Researcher: What is the target?

Modeller: It is a PepSY domain-containing protein from Actinomycetota, possibly just one domain of it. The site lies mostly on strands, with hydrophobic Ile69, Phe78, Leu80 and Leu87, an adjoining loop carrying Leu82, and a stretch around Gln64 that offers backbone hydrogen bonds.

Researcher: Here is the target sequence: MFEAVEFIEIQEEGRPNPTPSERVLGTFADEQEAVAVGRAAKDQFHSEGRAEYAWWVVRNQGAQLANWIADSSNNQEFVLDLRTGQLVEVE

And the starting design, a 67-residue minibinder: SKEEKRLYKIALKEFKKVMKKYPSKKGIEKVKKEFVKIARKYLLNDAVYQARLMKEFFKWLREVRKQ

Here is the predicted structure of the unmutated complex.
């Protein structure tokens, strides 16, 4: 099973370090479906013009591997494959 | 877990040294390769901490791309 997860850093007044909120967007048998959900969340966050730092991850629950990751500041996606030793930027 | 947190702290410390060693766009491929080595060494079965370490890489990448 693949899980798409959203993390948003919430800056609170009087606190020196932001604490990320975590929201599970969904769990899927198909990795590409989980990636599509994570990408849609990234794109929606970007379209809303929000100033918070956010990032999105697709993780393989069985192998405990992060397979795809994106963040709000770079508007870029990476595929991570620790089995083959690759970190590849998408597009 | 305490062991996973301990391994992450080691991985982060090593990765910060790599990012300081290569502070420019020219180092992007080196830093990517070192990220993979460090994550494989300490975080192979820890998707949460892999993503957290990747966040640090994204922050560094943003800074070097401004140059």
């Amino acid at each position: 099973m693949f899980e798409a997860v959203e993390f948003i850093e919430i800056q609170e007044e009087g606190r020196p370090n932001p604490t990320p909120s975590e929201r599970v967007l969904g769990t899927f048998a198909d990795e590409q479906e989980a990636v599509a959900v994570g990408r849609a969340a990234k794109d929606q966050f970007h379209s809303e013009g929000r100033a918070e730092y956010a990032w999105w991850v697709v993780r393989n629950q069985g192998a405990q591997l992060a397979n795809w990751i994106a963040d709000s500041s770079n508007n870029q996606e990476f595929v991570l494959d620790l089995r083959t030793g690759q970190l590849v930027e998408v597009e | 877990s305490k062991e996973e947190k301990r391994l992450y702290k080691i991985a982060l410390k090593e990765f910060k040294k790599v990012m300081k060693k290569y502070p420019s766009k020219k180092g992007i491929e080196k830093v990517k390769k070192e990220f993979v080595k460090i994550a494989r060494k300490y975080l192979l079965n820890d998707a949460v901490y892999q993503a957290r370490l990747m966040k640090e890489f994204f922050k560094w990448l943003r800074e070097v791309r401004k140059q």

How do they meet?

Modeller: The binder's second helix lies against target Leu80, Leu82 and Leu87, and its third covers Ile69 and Phe78. All structures here are models, so every effect on binding is a prediction.

Researcher: Round 1 mutates the binder with L44P+K55L. What happens?

Modeller: The pair comes out ahead in the prediction and becomes the parent sequence. In the binder's loop, Pro44 largely gives up leucine's contact with target Leu82. On the third helix, Leu55 loses lysine's salt bridge to target Glu9 but still rests on Tyr53. Proline may stiffen the loop, though neither mutation can be credited alone.

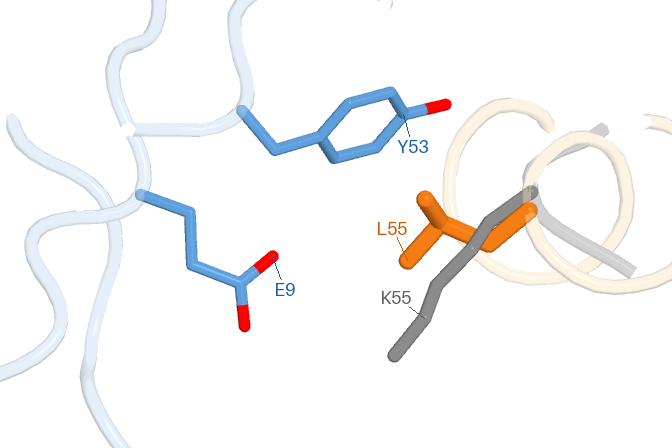
K55L beside target Glu9 and Tyr53, with the old binder laid onto the new pose, the old side chain gray, the new one orange and target residues blue. Throughout, dashed lines are the polar contacts of just the one model drawn; some don't hold up in repeat predictions, and the text doesn't count them.

Researcher: And V36Q+F57V in round 2?

Modeller: It scores far below the parent sequence, with no reliable docking. Binder Val36 sits against target Gly85, and Phe57 covers target Phe78 and Leu87. A longer polar side chain at the first or a smaller one at the second could each spoil the fit.

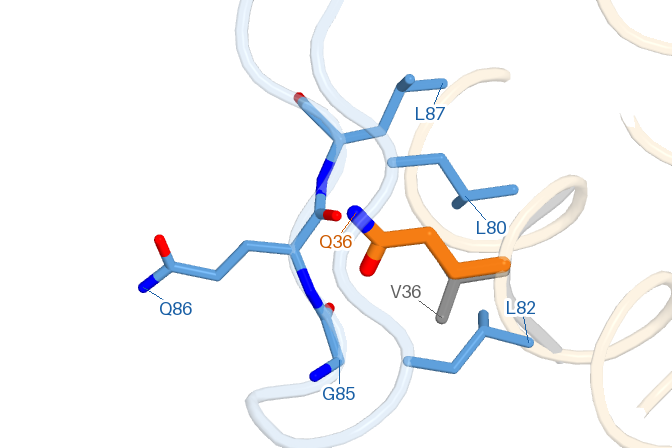
V36Q laid onto the earlier pose, near target Gly85, Gln86 and Leu87.

Researcher: Round 3 is Q50E.

Modeller: That underperforms badly in silico, and its placement is uncertain. Gln50, on the third helix, hydrogen-bonds to target Gln64 and Asn67 and lies against Leu80. Glutamate has a similar shape, but probably suffers from losing the amide donor and putting charge beside a leucine.

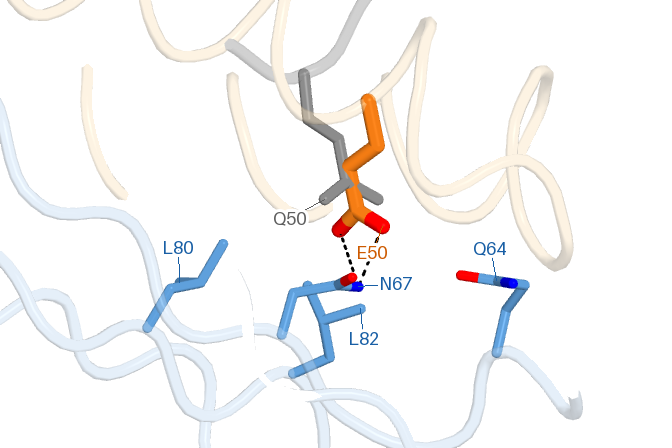
Q50E with target Gln64, Asn67, Leu80 and Leu82.

Researcher: What about M54N in round 4?

Modeller: It falls far behind in the prediction, without a convincing pose. Binder Met54 reaches across target Ile69, Phe78 and Leu87. Asparagine is presumably too short and polar for that hydrophobic patch.

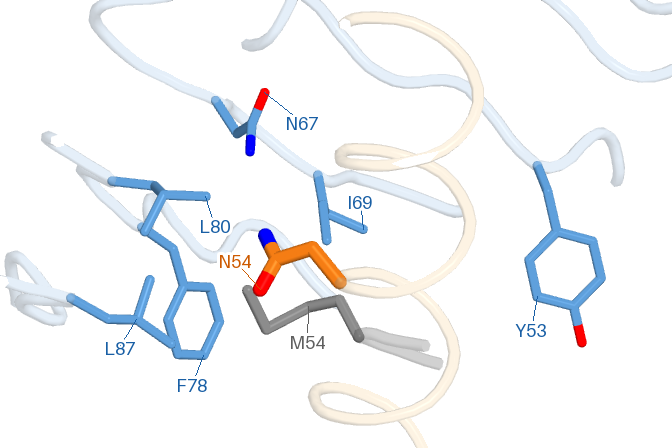
M54N among target Ile69, Phe78, Leu80 and Leu87.

Researcher: Round 5 tries L61M.

Modeller: It scores below the parent sequence. Both side chains meet target Phe78 from the third helix, although binder Gln50 loses touch with target Leu80. Branched leucine may fit better than flexible methionine, but the contacts do little to explain it.

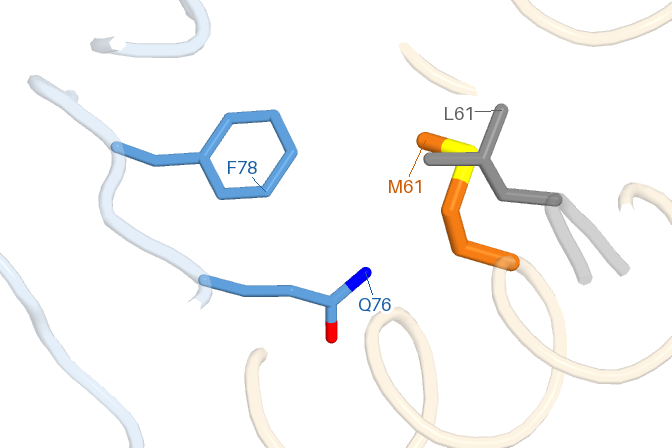
L61M next to target Gln76 and Phe78.

Researcher: How does A39K fare in round 6?

Modeller: It heavily underperforms in silico and has no dependable pose. Ala39, on the second helix, sits against target Leu82, where a long, charged lysine probably lacks room.

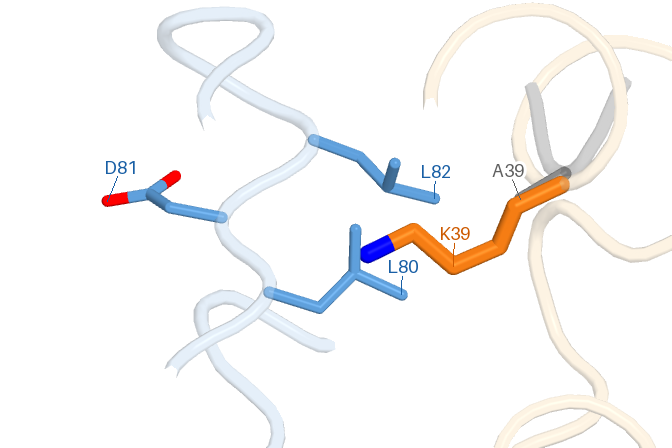
A39K laid onto the earlier pose, by target Leu80, Asp81 and Leu82.

Researcher: Round 7 is I10K.

Modeller: It comes out far ahead in the prediction and is the new parent sequence. Neither residue at this first-helix position makes lasting contact with the target. Elsewhere, binder Ala47 settles against target Gln64 and Leu65 and gains a backbone hydrogen bond with Gln64. The effect seems indirect, perhaps through the binder's own fold.

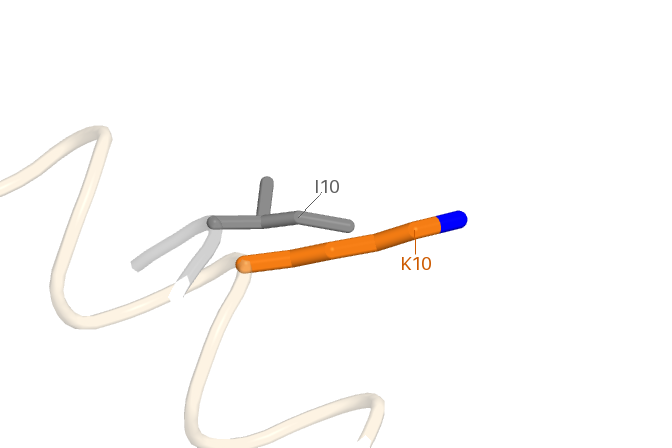
I10K, with no target residue close enough to draw.

Researcher: And F35L in round 8?

Modeller: It outperforms the parent sequence in silico and replaces it. On the second helix, phenylalanine touches target Leu80 and Leu87, while leucine keeps only Leu87. However, binder Gln50 gains target Leu65 and Leu82, and binder Ala51 gains target Val57. The smaller side chain may let the third helix settle differently.

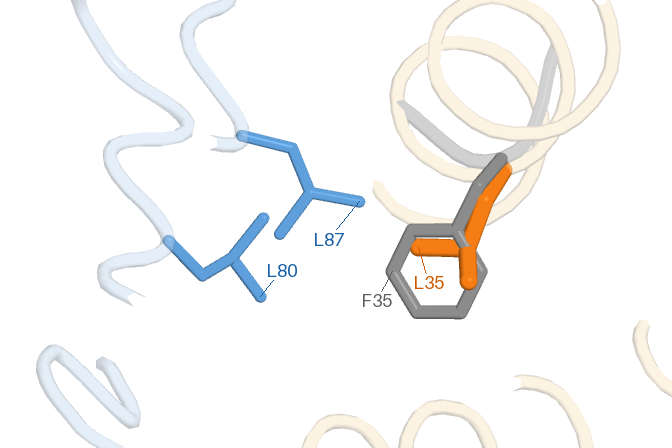
F35L with target Leu80 and Leu87.

Researcher: Round 9 applies P44L+L55K.

Modeller: This reversal of round 1 scores far below the parent sequence. Binder Leu44 regains target Leu82, and Lys55 trades target Trp55 for a Glu9 salt bridge and hydrogen bonds to Pro16, Asn17 and Tyr53. Yet binder Asp46 and Ala47 lose their backbone bonds with target Gln64, which may matter more than the new polar contacts.

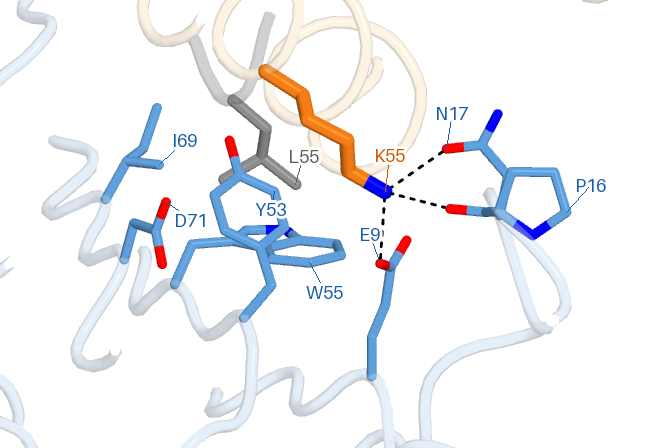
L55K near target Glu9, Pro16, Asn17, Tyr53 and Trp55.

Researcher: What does L43H do in round 10?

Modeller: It lands far behind in the prediction. Leu43, in the binder's loop, only grazes target Leu82, and histidine makes no stable contact. Binder Ala51 also leaves target Val57. These small changes hardly explain the drop, so leucine may be supporting the loop's shape.

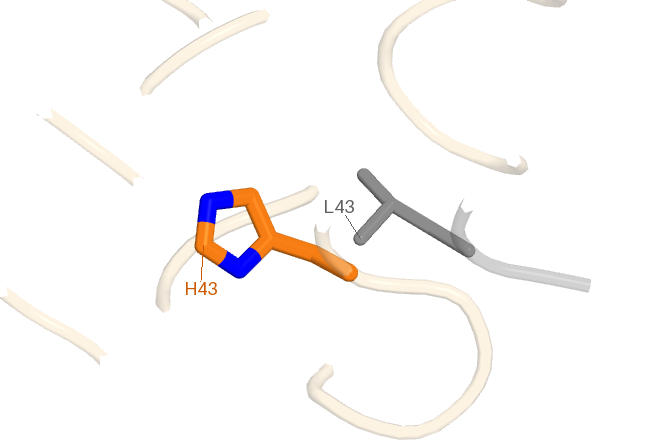
L43H, with no target residue near enough to show.

Researcher: Round 11 combines A39I+N45Q.

Modeller: Together they underperform by a wide margin in silico. Binder Ile39 still meets target Leu82, but binder Gln50 no longer does. In the loop, Gln45 loses asparagine's hydrogen bond to the backbone of target Ala63. Added bulk, the lost bond or both could be responsible.

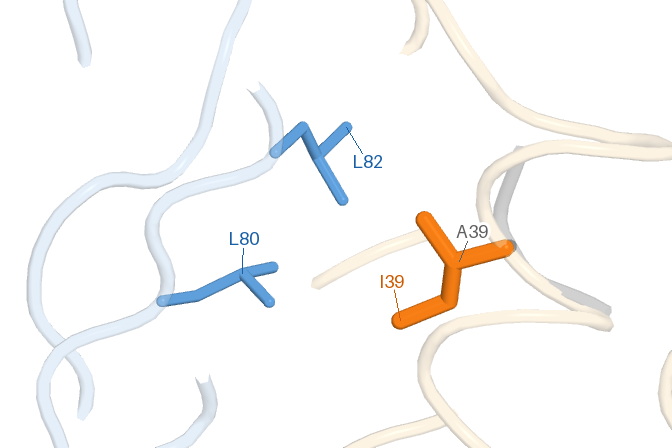
A39I against target Leu80 and Leu82.

Researcher: And K32L in round 12?

Modeller: It scores well below the parent sequence, and the binder shifts. Lys32, on the second helix, lies along target Leu87 and hydrogen-bonds to its backbone. Leucine keeps the packing but cannot supply that bond, which likely helps hold the helix in place.

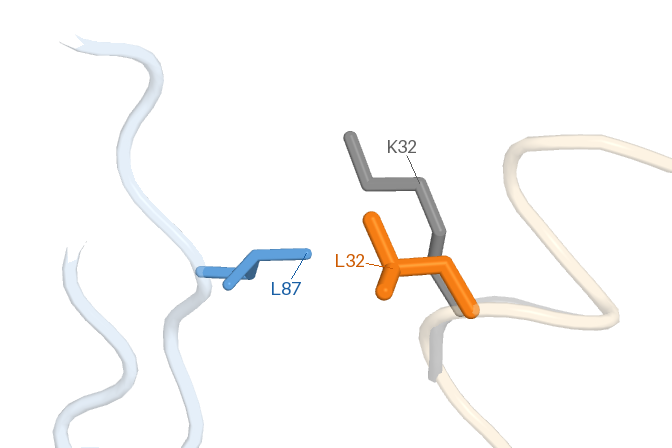
K32L by target Leu87, with the old binder laid onto the new pose.

Researcher: Round 13 is K32F+R52K.

Modeller: The prediction puts it far behind, with no trustworthy arrangement. Phenylalanine cannot make lysine's bond to target Leu87, and the other mutation alters a third-helix residue resting on target Trp55. Round 12 makes position 32 the likelier cause, without proving it.

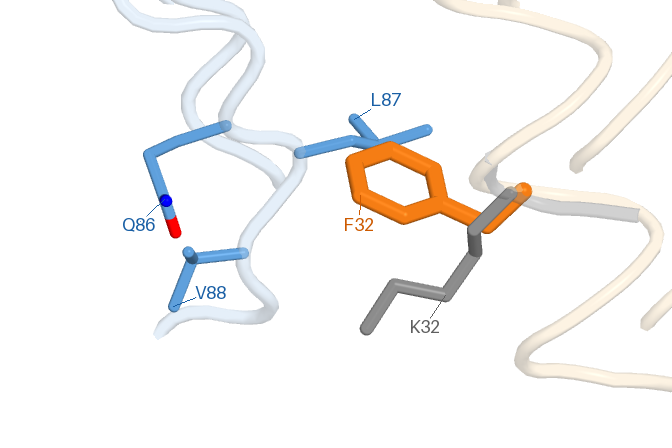
K32F laid onto the earlier pose, near target Gln86, Leu87 and Val88.

Researcher: What about R52I in round 14?

Modeller: It comes out about level in the prediction, so the parent sequence stays. Isoleucine drops arginine's contact with target Trp55, suggesting that this contact contributes little.

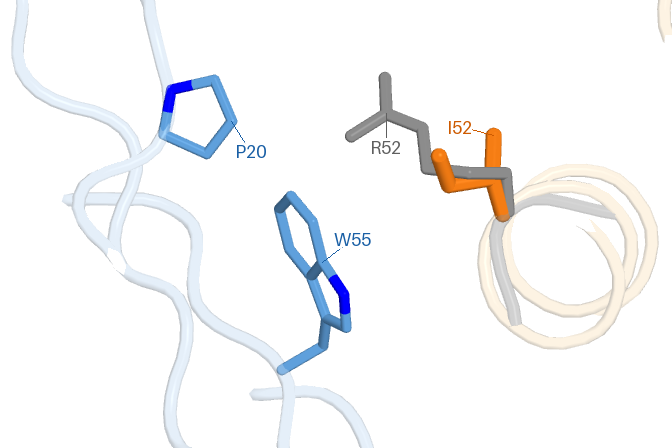
R52I with target Pro20 and Trp55.

Researcher: Round 15 brings A51G+L55K.

Modeller: It underperforms sharply in silico. Binder Gly51 loses alanine's contact with target Val57, and glycine tends to loosen helices. Lys55 again leaves target Trp55 for Glu9, while binder Asp46 loses its backbone bond with target Gln64. This echoes round 9, though the two mutations cannot be separated.

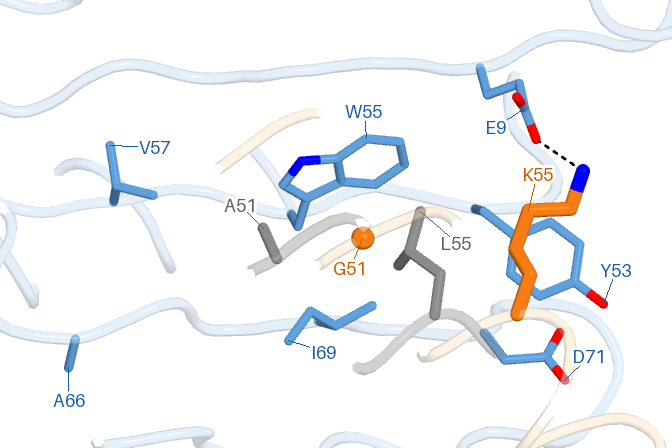
A51G+L55K among target Glu9, Tyr53, Trp55 and Val57.

Researcher: And Q50E+L55Q in round 16?

Modeller: That scores far below the parent sequence. Binder Glu50 keeps glutamine's hydrogen bond to the backbone of target Ala66 but loses its packing against Leu65 and Leu82. Binder Gln55 still touches target Trp55 and adds Tyr53. Given round 3, the glutamate is the stronger suspect.

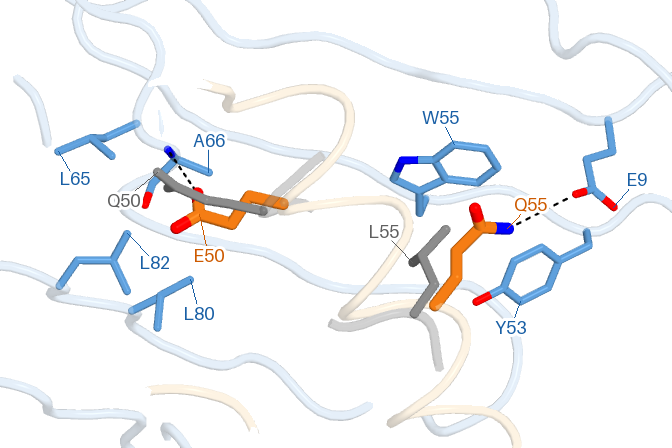
Q50E+L55Q with target Tyr53, Trp55, Leu65, Ala66 and Leu82.

Researcher: Round 17 tries K32H.

Modeller: It ends up far behind in the prediction, in a shifted pose. Histidine bonds to the backbone of target Gly85 instead of Leu87, and binder Leu35 also loses target Leu87. A donor alone seems insufficient, so lysine's reach probably matters too.

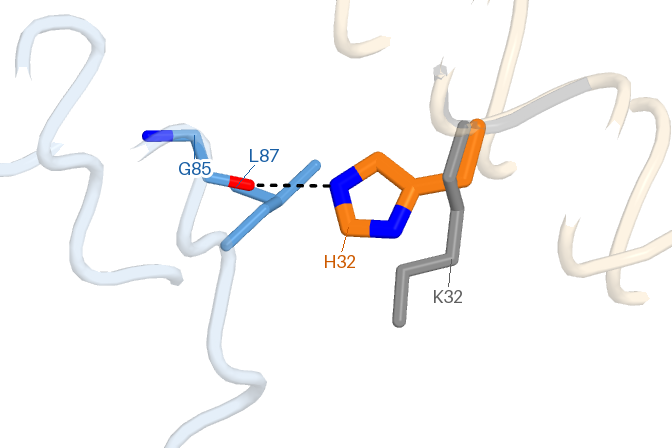
K32H near target Gly85 and Leu87, with the old binder laid onto the new pose.

Researcher: How about F57E in round 18?

Modeller: It greatly underperforms in silico. Phenylalanine lies against target Phe78, whereas glutamate merely brushes Gln86. The binder moves, losing target Leu87 and bringing its first helix to target Thr19 and Pro20. A charge likely suits this aromatic surface poorly.

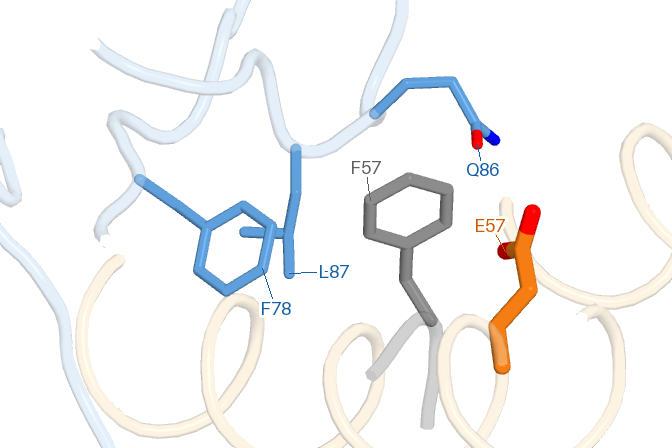
F57E with target Phe78, Gln86 and Leu87.

Researcher: Round 19 is D46S.

Modeller: It scores far below the parent sequence. Asp46, in the binder's loop, pairs backbone to backbone with target Gln64, and serine scarcely reaches that residue. Since the bond uses no side-chain atoms, aspartate may act by shaping the loop as it enters the third helix.

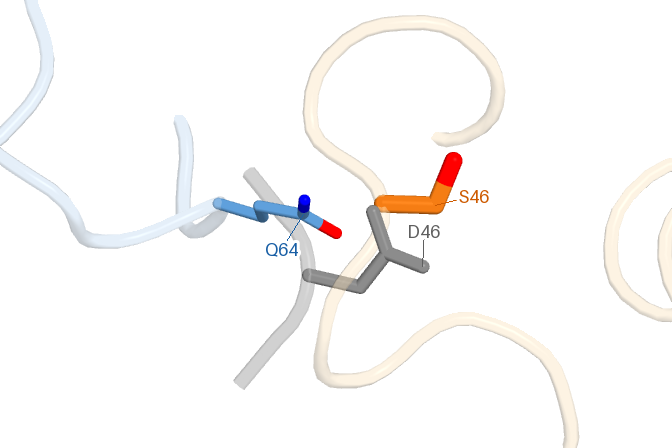
D46S beside target Gln64.

Researcher: Which design is best overall?

Modeller: The one from round 8, carrying I10K+F35L+L44P+K55L. It comes out far ahead of the start in the prediction, with a confidently modelled interface.

Its sequence is: SKEEKRLYKKALKEFKKVMKKYPSKKGIEKVKKELVKIARKYLPNDAVYQARLMLEFFKWLREVRKQ

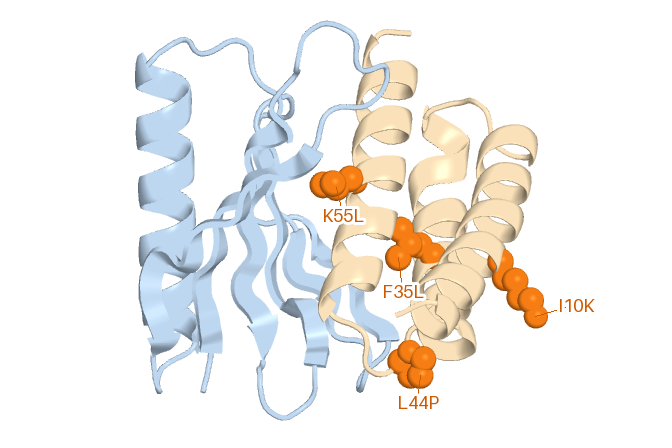
The whole final complex, with the target pale blue, the binder pale orange and side chains that differ from the start as orange spheres.

Researcher: What does this target want from a binder?

Modeller: The predictions favor hydrophobic cover for target Ile69, Phe78 and Leu87, supplied by binder Met54, Phe57, Phe58 and Leu61, with leucine preferred to phenylalanine at 35. Around that core, they favor binder Lys32 reaching the backbone of target Leu87, a small residue at 39 against target Leu82, and neutral glutamine at 50.

They also favor keeping the binder's Leu43-to-Ala47 stretch, which holds backbone bonds with target Gln64. Pro44 and Leu55 are supported as a pair, Lys10 helps from outside the interface, and position 52 tolerates isoleucine. The changes to avoid, on these predictions, are polar or charged residues in the hydrophobic core, a negative charge at 50, and gaining a salt bridge to target Glu9 at the expense of the backbone pairing with Gln64.